# An antibody Fv against a carrier domain from Erwiniaceae

How does an antibody grip a surface where acidic side chains lie among amides and exposed hydrophobic groups? Each carboxylate needs water or a polar partner, while its greasy neighbours favor being covered. That is the problem posed by this site on a carrier domain-containing protein from Erwiniaceae, whose sequence here may represent just one domain.

Target: MPQQSRTYLQSAIISAVSKVKSLSITGIATESDLVYDLNMDSLELQEMVIMLEEDYGITIQDQDLVEVRTISQLIERWYQRRGMMLSSVE

Starting design: VH: EVQLQQSGPELVKPGASVKISCKTSGYTITDYSMYWVKQSLGKSLEWIGGNYRVRGGATYKQFFKGKATLTVDKSSSTAYMELRSLTSEDSAVYYCAREPSPDGENKGFWGQGTSVTVSS VL: DIVMTQSQKFMSTSVGDRVSVTCKSSQNILMNLAWYQQKPGQSPKALIYSASNRVSGVPDHFTGSGSGTDFTLTISNVQSADLAEYFCQQHSSGSVTFGGGTKLEIK

Predicted complex (target, then binder):
Amino acid sequence: MPQQSRTYLQSAIISAVSKVKSLSITGIATESDLVYDLNMDSLELQEMVIMLEEDYGITIQDQDLVEVRTISQLIERWYQRRGMMLSSVE
Amino acid sequence: EVQLQQSGPELVKPGASVKISCKTSGYTITDYSMYWVKQSLGKSLEWIGGNYRVRGGATYKQFFKGKATLTVDKSSSTAYMELRSLTSEDSAVYYCAREPSPDGENKGFWGQGTSVTVSS
Amino acid sequence: DIVMTQSQKFMSTSVGDRVSVTCKSSQNILMNLAWYQQKPGQSPKALIYSASNRVSGVPDHFTGSGSGTDFTLTISNVQSADLAEYFCQQHSSGSVTFGGGTKLEIK
Repeated sequence: MPQQSRTYLQSAIISAVSKVKSLSITGIATESDLVYDLNMDSLELQEMVIMLEEDYGITIQDQDLVEVRTISQLIERWYQRRGMMLSSVE
Repeated sequence: EVQLQQSGPELVKPGASVKISCKTSGYTITDYSMYWVKQSLGKSLEWIGGNYRVRGGATYKQFFKGKATLTVDKSSSTAYMELRSLTSEDSAVYYCAREPSPDGENKGFWGQGTSVTVSS
Repeated sequence: DIVMTQSQKFMSTSVGDRVSVTCKSSQNILMNLAWYQQKPGQSPKALIYSASNRVSGVPDHFTGSGSGTDFTLTISNVQSADLAEYFCQQHSSGSVTFGGGTKLEIK
């Protein structure tokens, strides 16, 4: 099973945010603003990134976060990076 | 009332280490992110790093990896920064700081600063 | 690294004036910018977070504006207590960097 599917990526990010902020998963929508809605500061964002890499096998680069506000935007930015570097053949 | 009380000034020799404490009161130390900042005389503020709230451990600016070690003792509500292998370049005022919430509702707080002087 | 530039190192003003302290980032940081005040002999204090959000307890004559790469702290009706150095700070993506500071002097 691909661990990098959109559904897996979304679930992993929501789970990481839930753990870092001690929020219920049901309180986290993909359209939630990581900073304004979820109130994540710079260290909490970095902790999320480390958790995604170590616990979920998802690598988030610094560039993926700088111009991103929502979980949905982070997913789109992550796929854009991979789409530009990967063959369209799966 | 939230307060961050830092340990007093340090006068040390090159090659030594110092451990600066930052005792918190008025809140639970693990509920907010805390980081450390260096301010050398006549220079701007340099972010050193901070402690992860949940996972434990810390992150560091690359320059400070190997120089600084950041820890938190929950039972004493105290954060610590240890600076090792001191040189004159490490002479500065060091601050602990609680980052304000992005929405502005939870304000940030800074310790009063700890002066470290490395005499040759 | 995201470099924060405060091109004005010193500014002189008079009580009652309006001044603007500027800060530029080397890349788009959206609204992830804070402003700090450091009075002589004191630790820094946060004034503005997220570009324009006044931190609780900060007087309303401090106003933050801007987004992207260009940011401004406006001090209207300057008071003698506003004698300080002002720093911008980006707080994007888990990295933190500060501007070089702007010292505000009162004539």

All structures and outcomes here are computed, and none has been tested by experiment. Binder residues carry H: or L: for the heavy or light chain, and target residues have no prefix. Numbering is sequential along each chain. Each step mutates the best design so far and is compared with it.

## CDR-H3 and CDR-L1 at the target's loops

Step 1. What do H:Pro102Phe and H:Asp103Ser do to CDR-H3?

Prediction: The modelled interface deteriorates. The original proline rests against Val35 and Asn39, and the aspartate makes a backbone hydrogen bond with Asn39. The variant has no reliable pose. Losing proline's rigidity may unsettle the loop, but the two mutations cannot be separated.

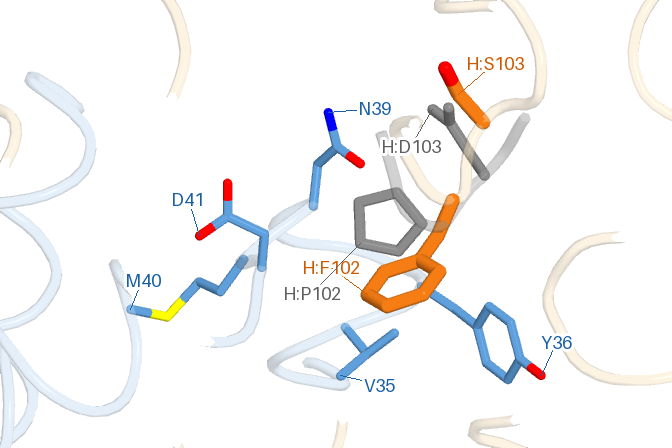
H:Pro102Phe and H:Asp103Ser near Val35, Tyr36 and Asn39, with old side chains gray, new ones orange and target residues blue. Only one of the repeated predictions is pictured each time, with dashes for its possible hydrogen bonds; the text goes by what most predictions agree on, which may be fewer bonds.

Step 2. How does L:Leu30Lys fare in CDR-L1?

Prediction: It makes the modelled interface deteriorate. Leucine lies against Glu67 and Arg69, whereas the lysine variant cannot be placed with confidence. Lysine could pair with the glutamate, but it may be repelled by the arginine and cover both less well.

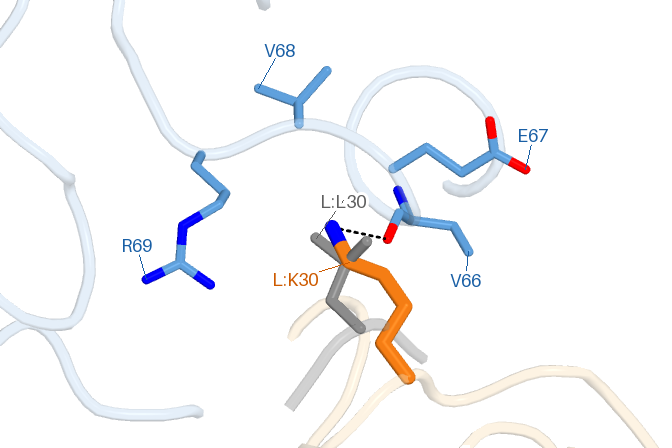
L:Leu30Lys beside Val66, Glu67, Val68 and Arg69.

Step 3. What follows from H:Glu99Lys with H:Asp103Gln?

Prediction: The modelled interface deteriorates sharply. H:Glu99 sits near the like-charged Asp41, so a charge reversal looks attractive, but it also hydrogen-bonds to Ser42. Lysine cannot accept that bond, which may matter, as may the change beside Asn39. No dependable pose emerges to settle it.

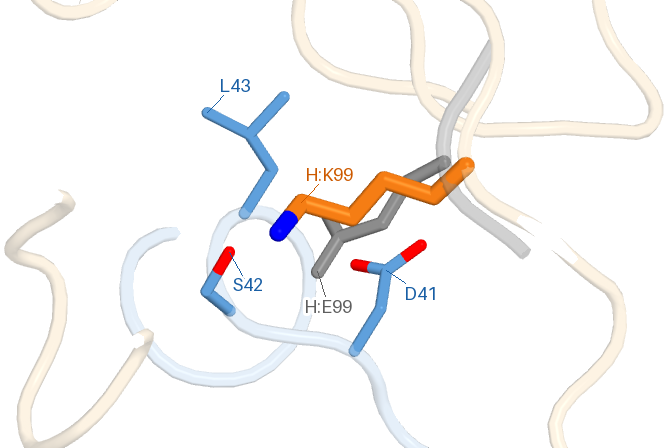
H:Glu99Lys near Asp41, Ser42 and Leu43, with the variant laid onto the earlier design's pose.

## The helical face and its neighbouring loops

Step 4. What happens with H:Tyr52Phe in CDR-H2 and L:Ser93Tyr in CDR-L3?

Prediction: The modelled interface improves, and both mutations are kept. H:Phe52 retains tyrosine's packing on Gln46 and Glu47 and adds Ile50, a natural partner for a ring without a hydroxyl. L:Tyr93 meets Leu65, as serine does, but with a larger side chain. Either could supply the gain.

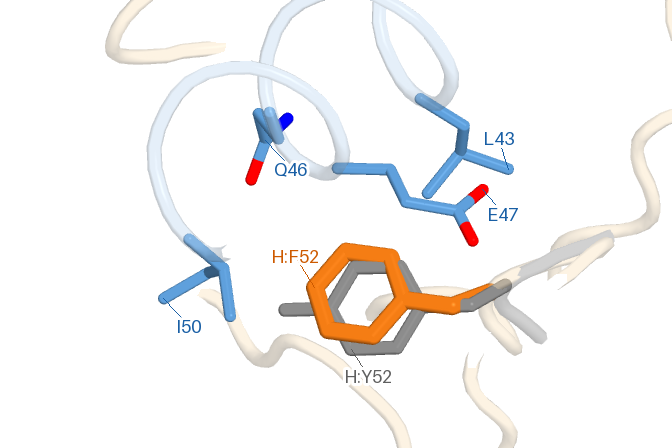
H:Tyr52Phe among Leu43, Gln46, Glu47 and Ile50.

Step 5. What is the effect of H:Arg55Asn with H:Asp103Asn?

Prediction: The pair makes the modelled interface deteriorate. H:Arg55 lies along Glu47 and Met51 and forms salt bridges with Glu54 and Asp55. The short, neutral asparagine keeps only the backbone hydrogen bond to Glu47. H:Asn103 preserves the Asn39 contacts, so losing the arginine is the likelier cause.

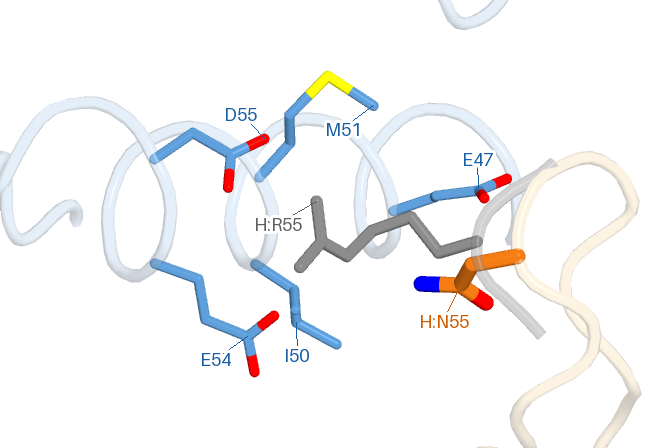
H:Arg55Asn facing Glu47, Met51, Glu54 and Asp55.

Step 6. How do H:Asp103Glu and L:Tyr93Phe fare together?

Prediction: The modelled interface deteriorates severely. One mutation lengthens the side chain at Asn39, and the other removes a hydroxyl near Leu65. Both look conservative, yet the variant's placement is uncertain, leaving no contacts to explain the drop.

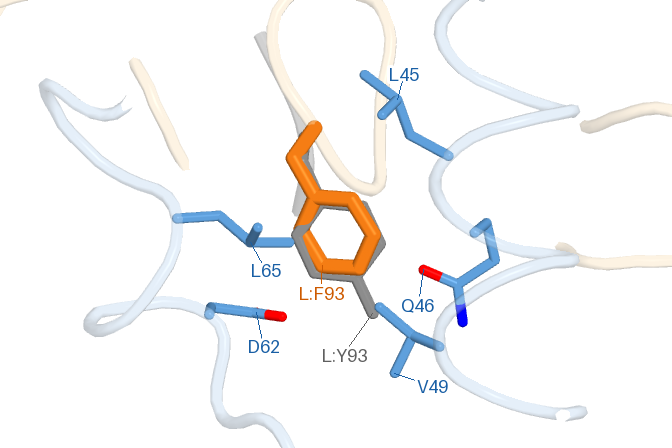
L:Tyr93Phe near Leu45, Gln46, Asp62 and Leu65.

Step 7. What comes of H:Arg53Glu with H:Ser101Met?

Prediction: A large deterioration of the modelled interface follows. H:Arg53 forms a salt bridge with Glu44 and hydrogen-bonds to the Val20 backbone, while H:Ser101 only grazes Asn39. The variant has no trustworthy pose. A glutamate facing Glu44 plausibly turns attraction into repulsion, though methionine may contribute.

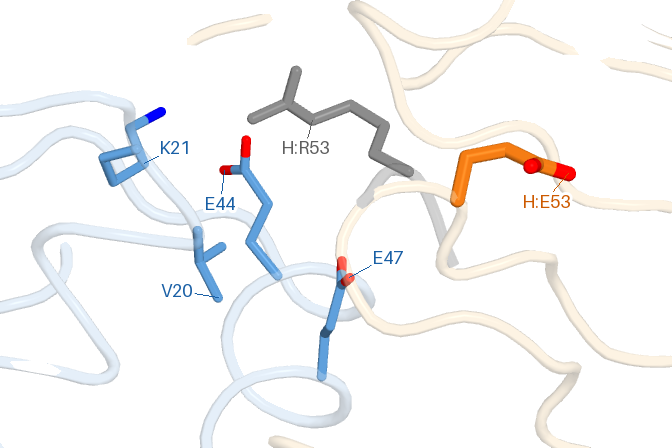
H:Arg53Glu near Val20, Lys21, Glu44 and Glu47, with the variant laid onto the earlier design's pose.

Step 8. What does L:Val96Ile do in CDR-L3?

Prediction: The modelled interface improves, and isoleucine is carried forward. Both side chains just brush Ser42, so the contacts do not explain the gain. The extra carbon may fill a little space or support the loop.

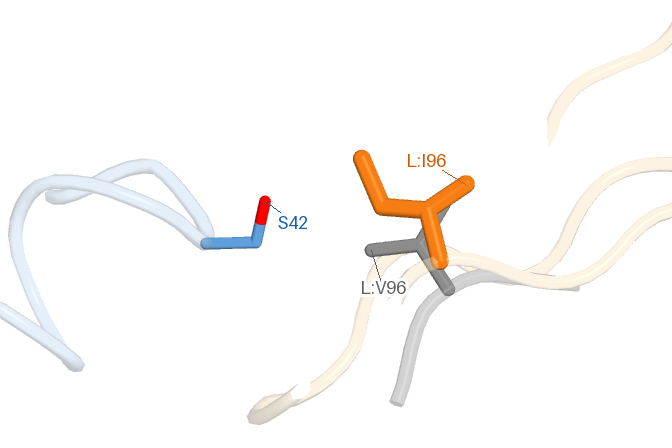
L:Val96Ile beside Ser42.

Step 9. What happens when H:Asp103Asn is paired with L:Ser95Ile?

Prediction: Together they improve the modelled interface and join the best design so far. H:Asn103 keeps aspartate's hydrogen bonds with Asn39 while shedding a negative charge near an acidic target. L:Ile95 packs against Asp62, whereas serine only skims Gln46. Elsewhere, H:Glu99 gains a bond to the Leu43 backbone and H:Pro102 reaches Tyr36. Neither mutation can take sole credit.

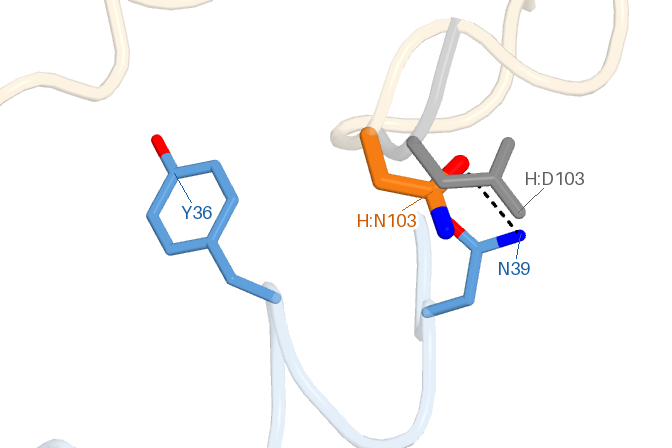
H:Asp103Asn beside Tyr36 and Asn39.

## The stretch from Val35 to Leu43, and CDR-L3 alongside

Step 10. How does CDR-H3 respond to H:Glu99Gln and H:Pro102Asp?

Prediction: The modelled interface deteriorates greatly. Glutamine still touches Asp41 but loses glutamate's hydrogen bonds to Ser42 and the Leu43 backbone. Proline covers Val35, Tyr36, Asn39, Met40 and Asp41, while aspartate reaches only Tyr36. Bonds from H:Asn103 and L:Asn32 also disappear, suggesting that the disturbance spreads.

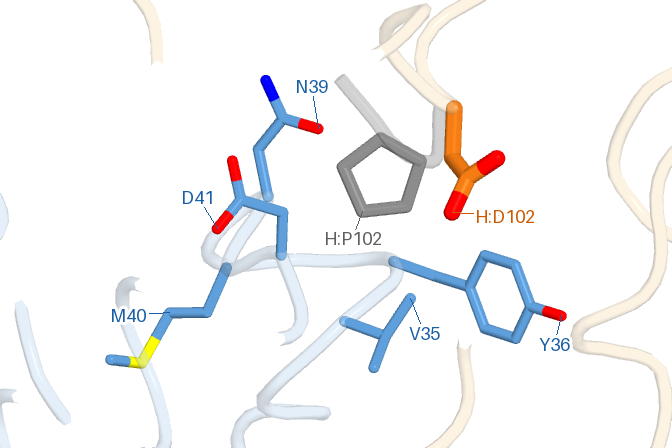
H:Pro102Asp against Val35, Tyr36, Asn39, Met40 and Asp41.

Step 11. What about H:Pro102Gly with H:Asn103Asp?

Prediction: Here the modelled interface deteriorates steeply. Proline's broad packing and asparagine's hydrogen bonds give way to faint contact with Asn39, and H:Glu99 loses its bond to Leu43. Since aspartate holds Asn39 in earlier designs, the flexible glycine, with no side chain to pack, is the stronger suspect.

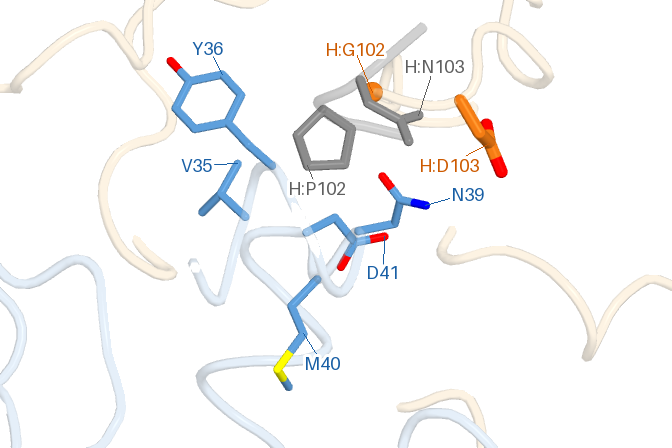
H:Pro102Gly and H:Asn103Asp near Val35, Tyr36, Asn39, Met40 and Asp41.

Step 12. What results from L:Ser50Asn in CDR-L2 with L:Tyr93Gln?

Prediction: The modelled interface is essentially unchanged, and the best design so far stands. Asparagine touches Tyr36 more lightly than serine. Glutamine keeps tyrosine's packing on Leu65 and Val66 but lacks its hydrogen bond to the Glu67 backbone, which suggests that this bond and the ring are dispensable.

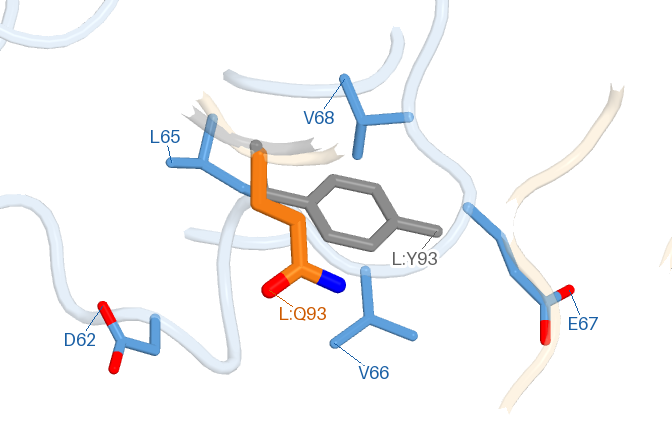
L:Tyr93Gln near Asp62, Leu65, Val66 and Glu67.

Step 13. Where do H:Glu99Asp and H:Asn103Leu lead?

Prediction: They lead to a large deterioration of the modelled interface. Aspartate keeps glutamate's charge but makes no stable target contact, probably being too short to reach Ser42 and Leu43. Leucine keeps the backbone bond with Asn39 and adds packing on Tyr36, but cannot make asparagine's side-chain hydrogen bond.

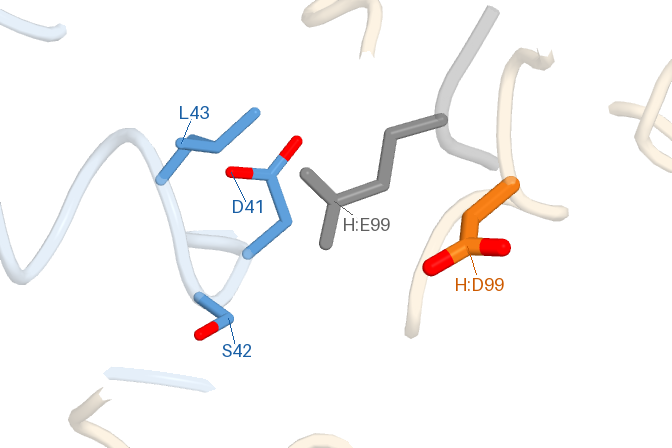
H:Glu99Asp near Asp41, Ser42 and Leu43.

Step 14. How do H:Glu99Phe and L:Tyr93Phe compare with the best design so far?

Prediction: The modelled interface deteriorates. H:Phe99 has no lasting contact with the target, so glutamate's hydrogen bonds are gone. L:Phe93 keeps Leu65 and gains Leu45, but gives up Val66 and the Glu67 bond. Framework H:Trp47 also loses Leu43. Given the tolerance at L:93 in step 12, the change at H:99 probably matters more.

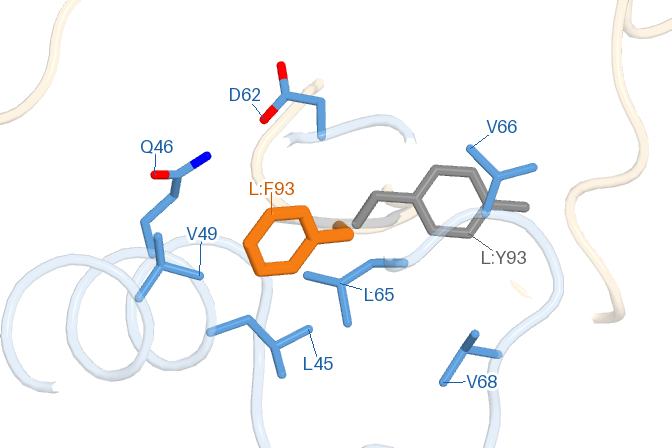
L:Tyr93Phe near Leu45, Asp62, Leu65 and Val66.

Step 15. What do H:Pro102Asp and L:Ile95Ser do?

Prediction: They make the modelled interface deteriorate sharply. Aspartate touches Val35 and Tyr36 but loses proline's contacts with Asn39, Met40 and Asp41, and serine lets go of Asp62. As in steps 10 and 11, the bonds from H:Glu99 to Leu43 and from L:Asn32 to Tyr36 vanish. Proline may therefore help position its neighbours.

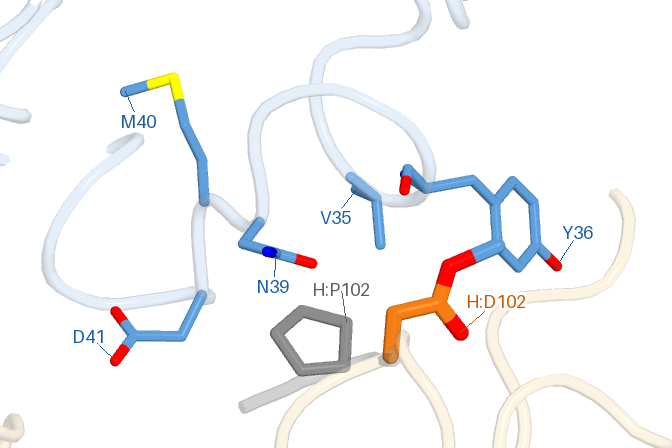
H:Pro102Asp beside Val35, Tyr36, Asn39, Met40 and Asp41.

## CDR-H2 and the light chain around the Ser42 helix

Step 16. What is the outcome of H:Thr59Tyr in CDR-H2 with L:Ser50Ala?

Prediction: The modelled interface improves, and both mutations are adopted. Tyrosine packs on Gln46 without threonine's hydrogen bond, alanine keeps serine's contact with Tyr36, and H:Tyr35 loses Leu43. These contacts do not account for the gain, although a broad ring or a less polar partner for Tyr36 might help.

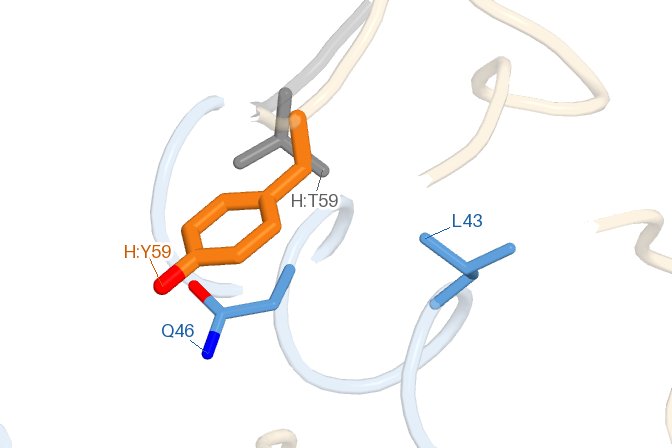
H:Thr59Tyr beside Leu43 and Gln46.

Step 17. How does L:Ile96Phe fare?

Prediction: With this mutation the modelled interface deteriorates. Both side chains pack on Ser42, but nearby L:Gly94 loses its backbone hydrogen bond with Gln46. The ring may be bulky enough to displace CDR-L3. With step 8, this suggests a space that suits isoleucine better than a smaller or larger residue.

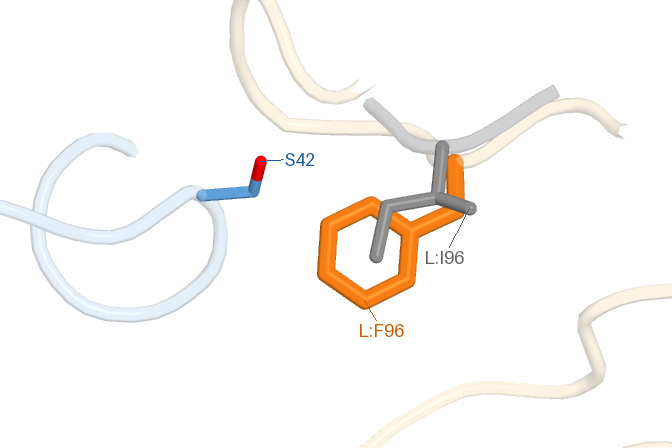
L:Ile96Phe beside Ser42.

Step 18. What follows from H:Arg55Ile with L:Ile95Val?

Prediction: The modelled interface deteriorates severely, and no credible pose remains. Isoleucine cannot replace arginine's salt bridges with Glu54 and Asp55, while L:Ile95 by now only brushes Ser42, Gln46 and Asp62. As in step 5, losing the arginine is the likelier cause, though it is not tested alone.

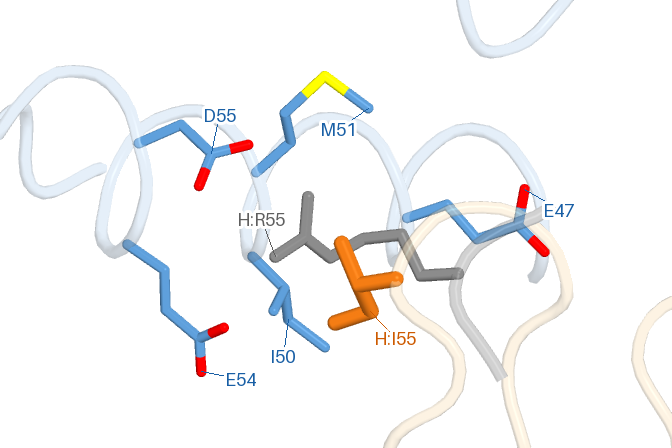
H:Arg55Ile facing Glu47, Met51, Glu54 and Asp55.

## What this target wants from a binder

The overall best design comes from step 16. It carries H:Tyr52Phe, H:Thr59Tyr, H:Asp103Asn, L:Ser50Ala, L:Ser93Tyr, L:Ser95Ile and L:Val96Ile, and its confidently modelled interface is much improved over the start.

Final design: VH: EVQLQQSGPELVKPGASVKISCKTSGYTITDYSMYWVKQSLGKSLEWIGGNFRVRGGAYYKQFFKGKATLTVDKSSSTAYMELRSLTSEDSAVYYCAREPSPNGENKGFWGQGTSVTVSS VL: DIVMTQSQKFMSTSVGDRVSVTCKSSQNILMNLAWYQQKPGQSPKALIYAASNRVSGVPDHFTGSGSGTDFTLTISNVQSADLAEYFCQQHSYGIITFGGGTKLEIK

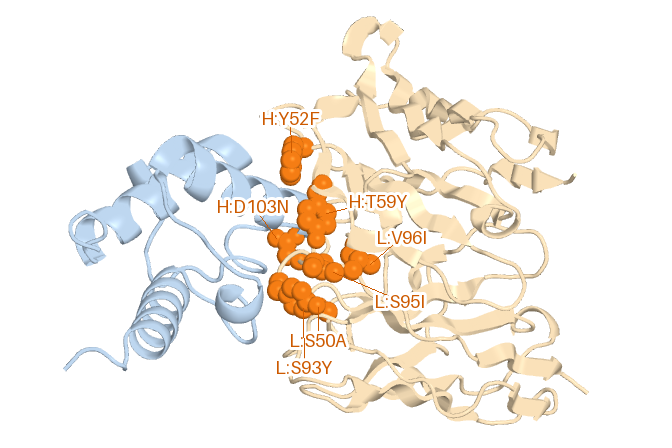
The whole final complex, with the target pale blue, the binder pale orange and side chains that differ from the start as orange spheres.

On the acidic helical face, the predictions favor long, positive side chains: H:Arg53 for Glu44, and H:Arg55 for Glu54 and Asp55. Beside them, the best design places aromatic rings, H:Phe52 and H:Tyr59, over Gln46 and Ile50.

From Val35 to Leu43, they favor a precisely shaped CDR-H3. H:Glu99 has the reach and charge to hydrogen-bond with Ser42 and Leu43 despite the nearby Asp41, H:Pro102 gives rigid packing, and H:Asn103 offers a compact polar partner for Asn39. Every variant replacing H:Glu99 or H:Pro102 fares worse, though each carries a second mutation.

On the light chain, they favor leucine at L:30 against Glu67 and Arg69, and isoleucine at L:96 against Ser42. The best design also has a small residue at L:50 beside Tyr36 and isoleucine at L:95, while L:93 appears to accept tyrosine or glutamine against Leu65.

The predictions argue against removing the CDR-H2 arginines, loosening CDR-H3, crowding L:96 with a ring, or choosing a charge from one neighbouring residue without considering the packing and hydrogen bonds it would replace.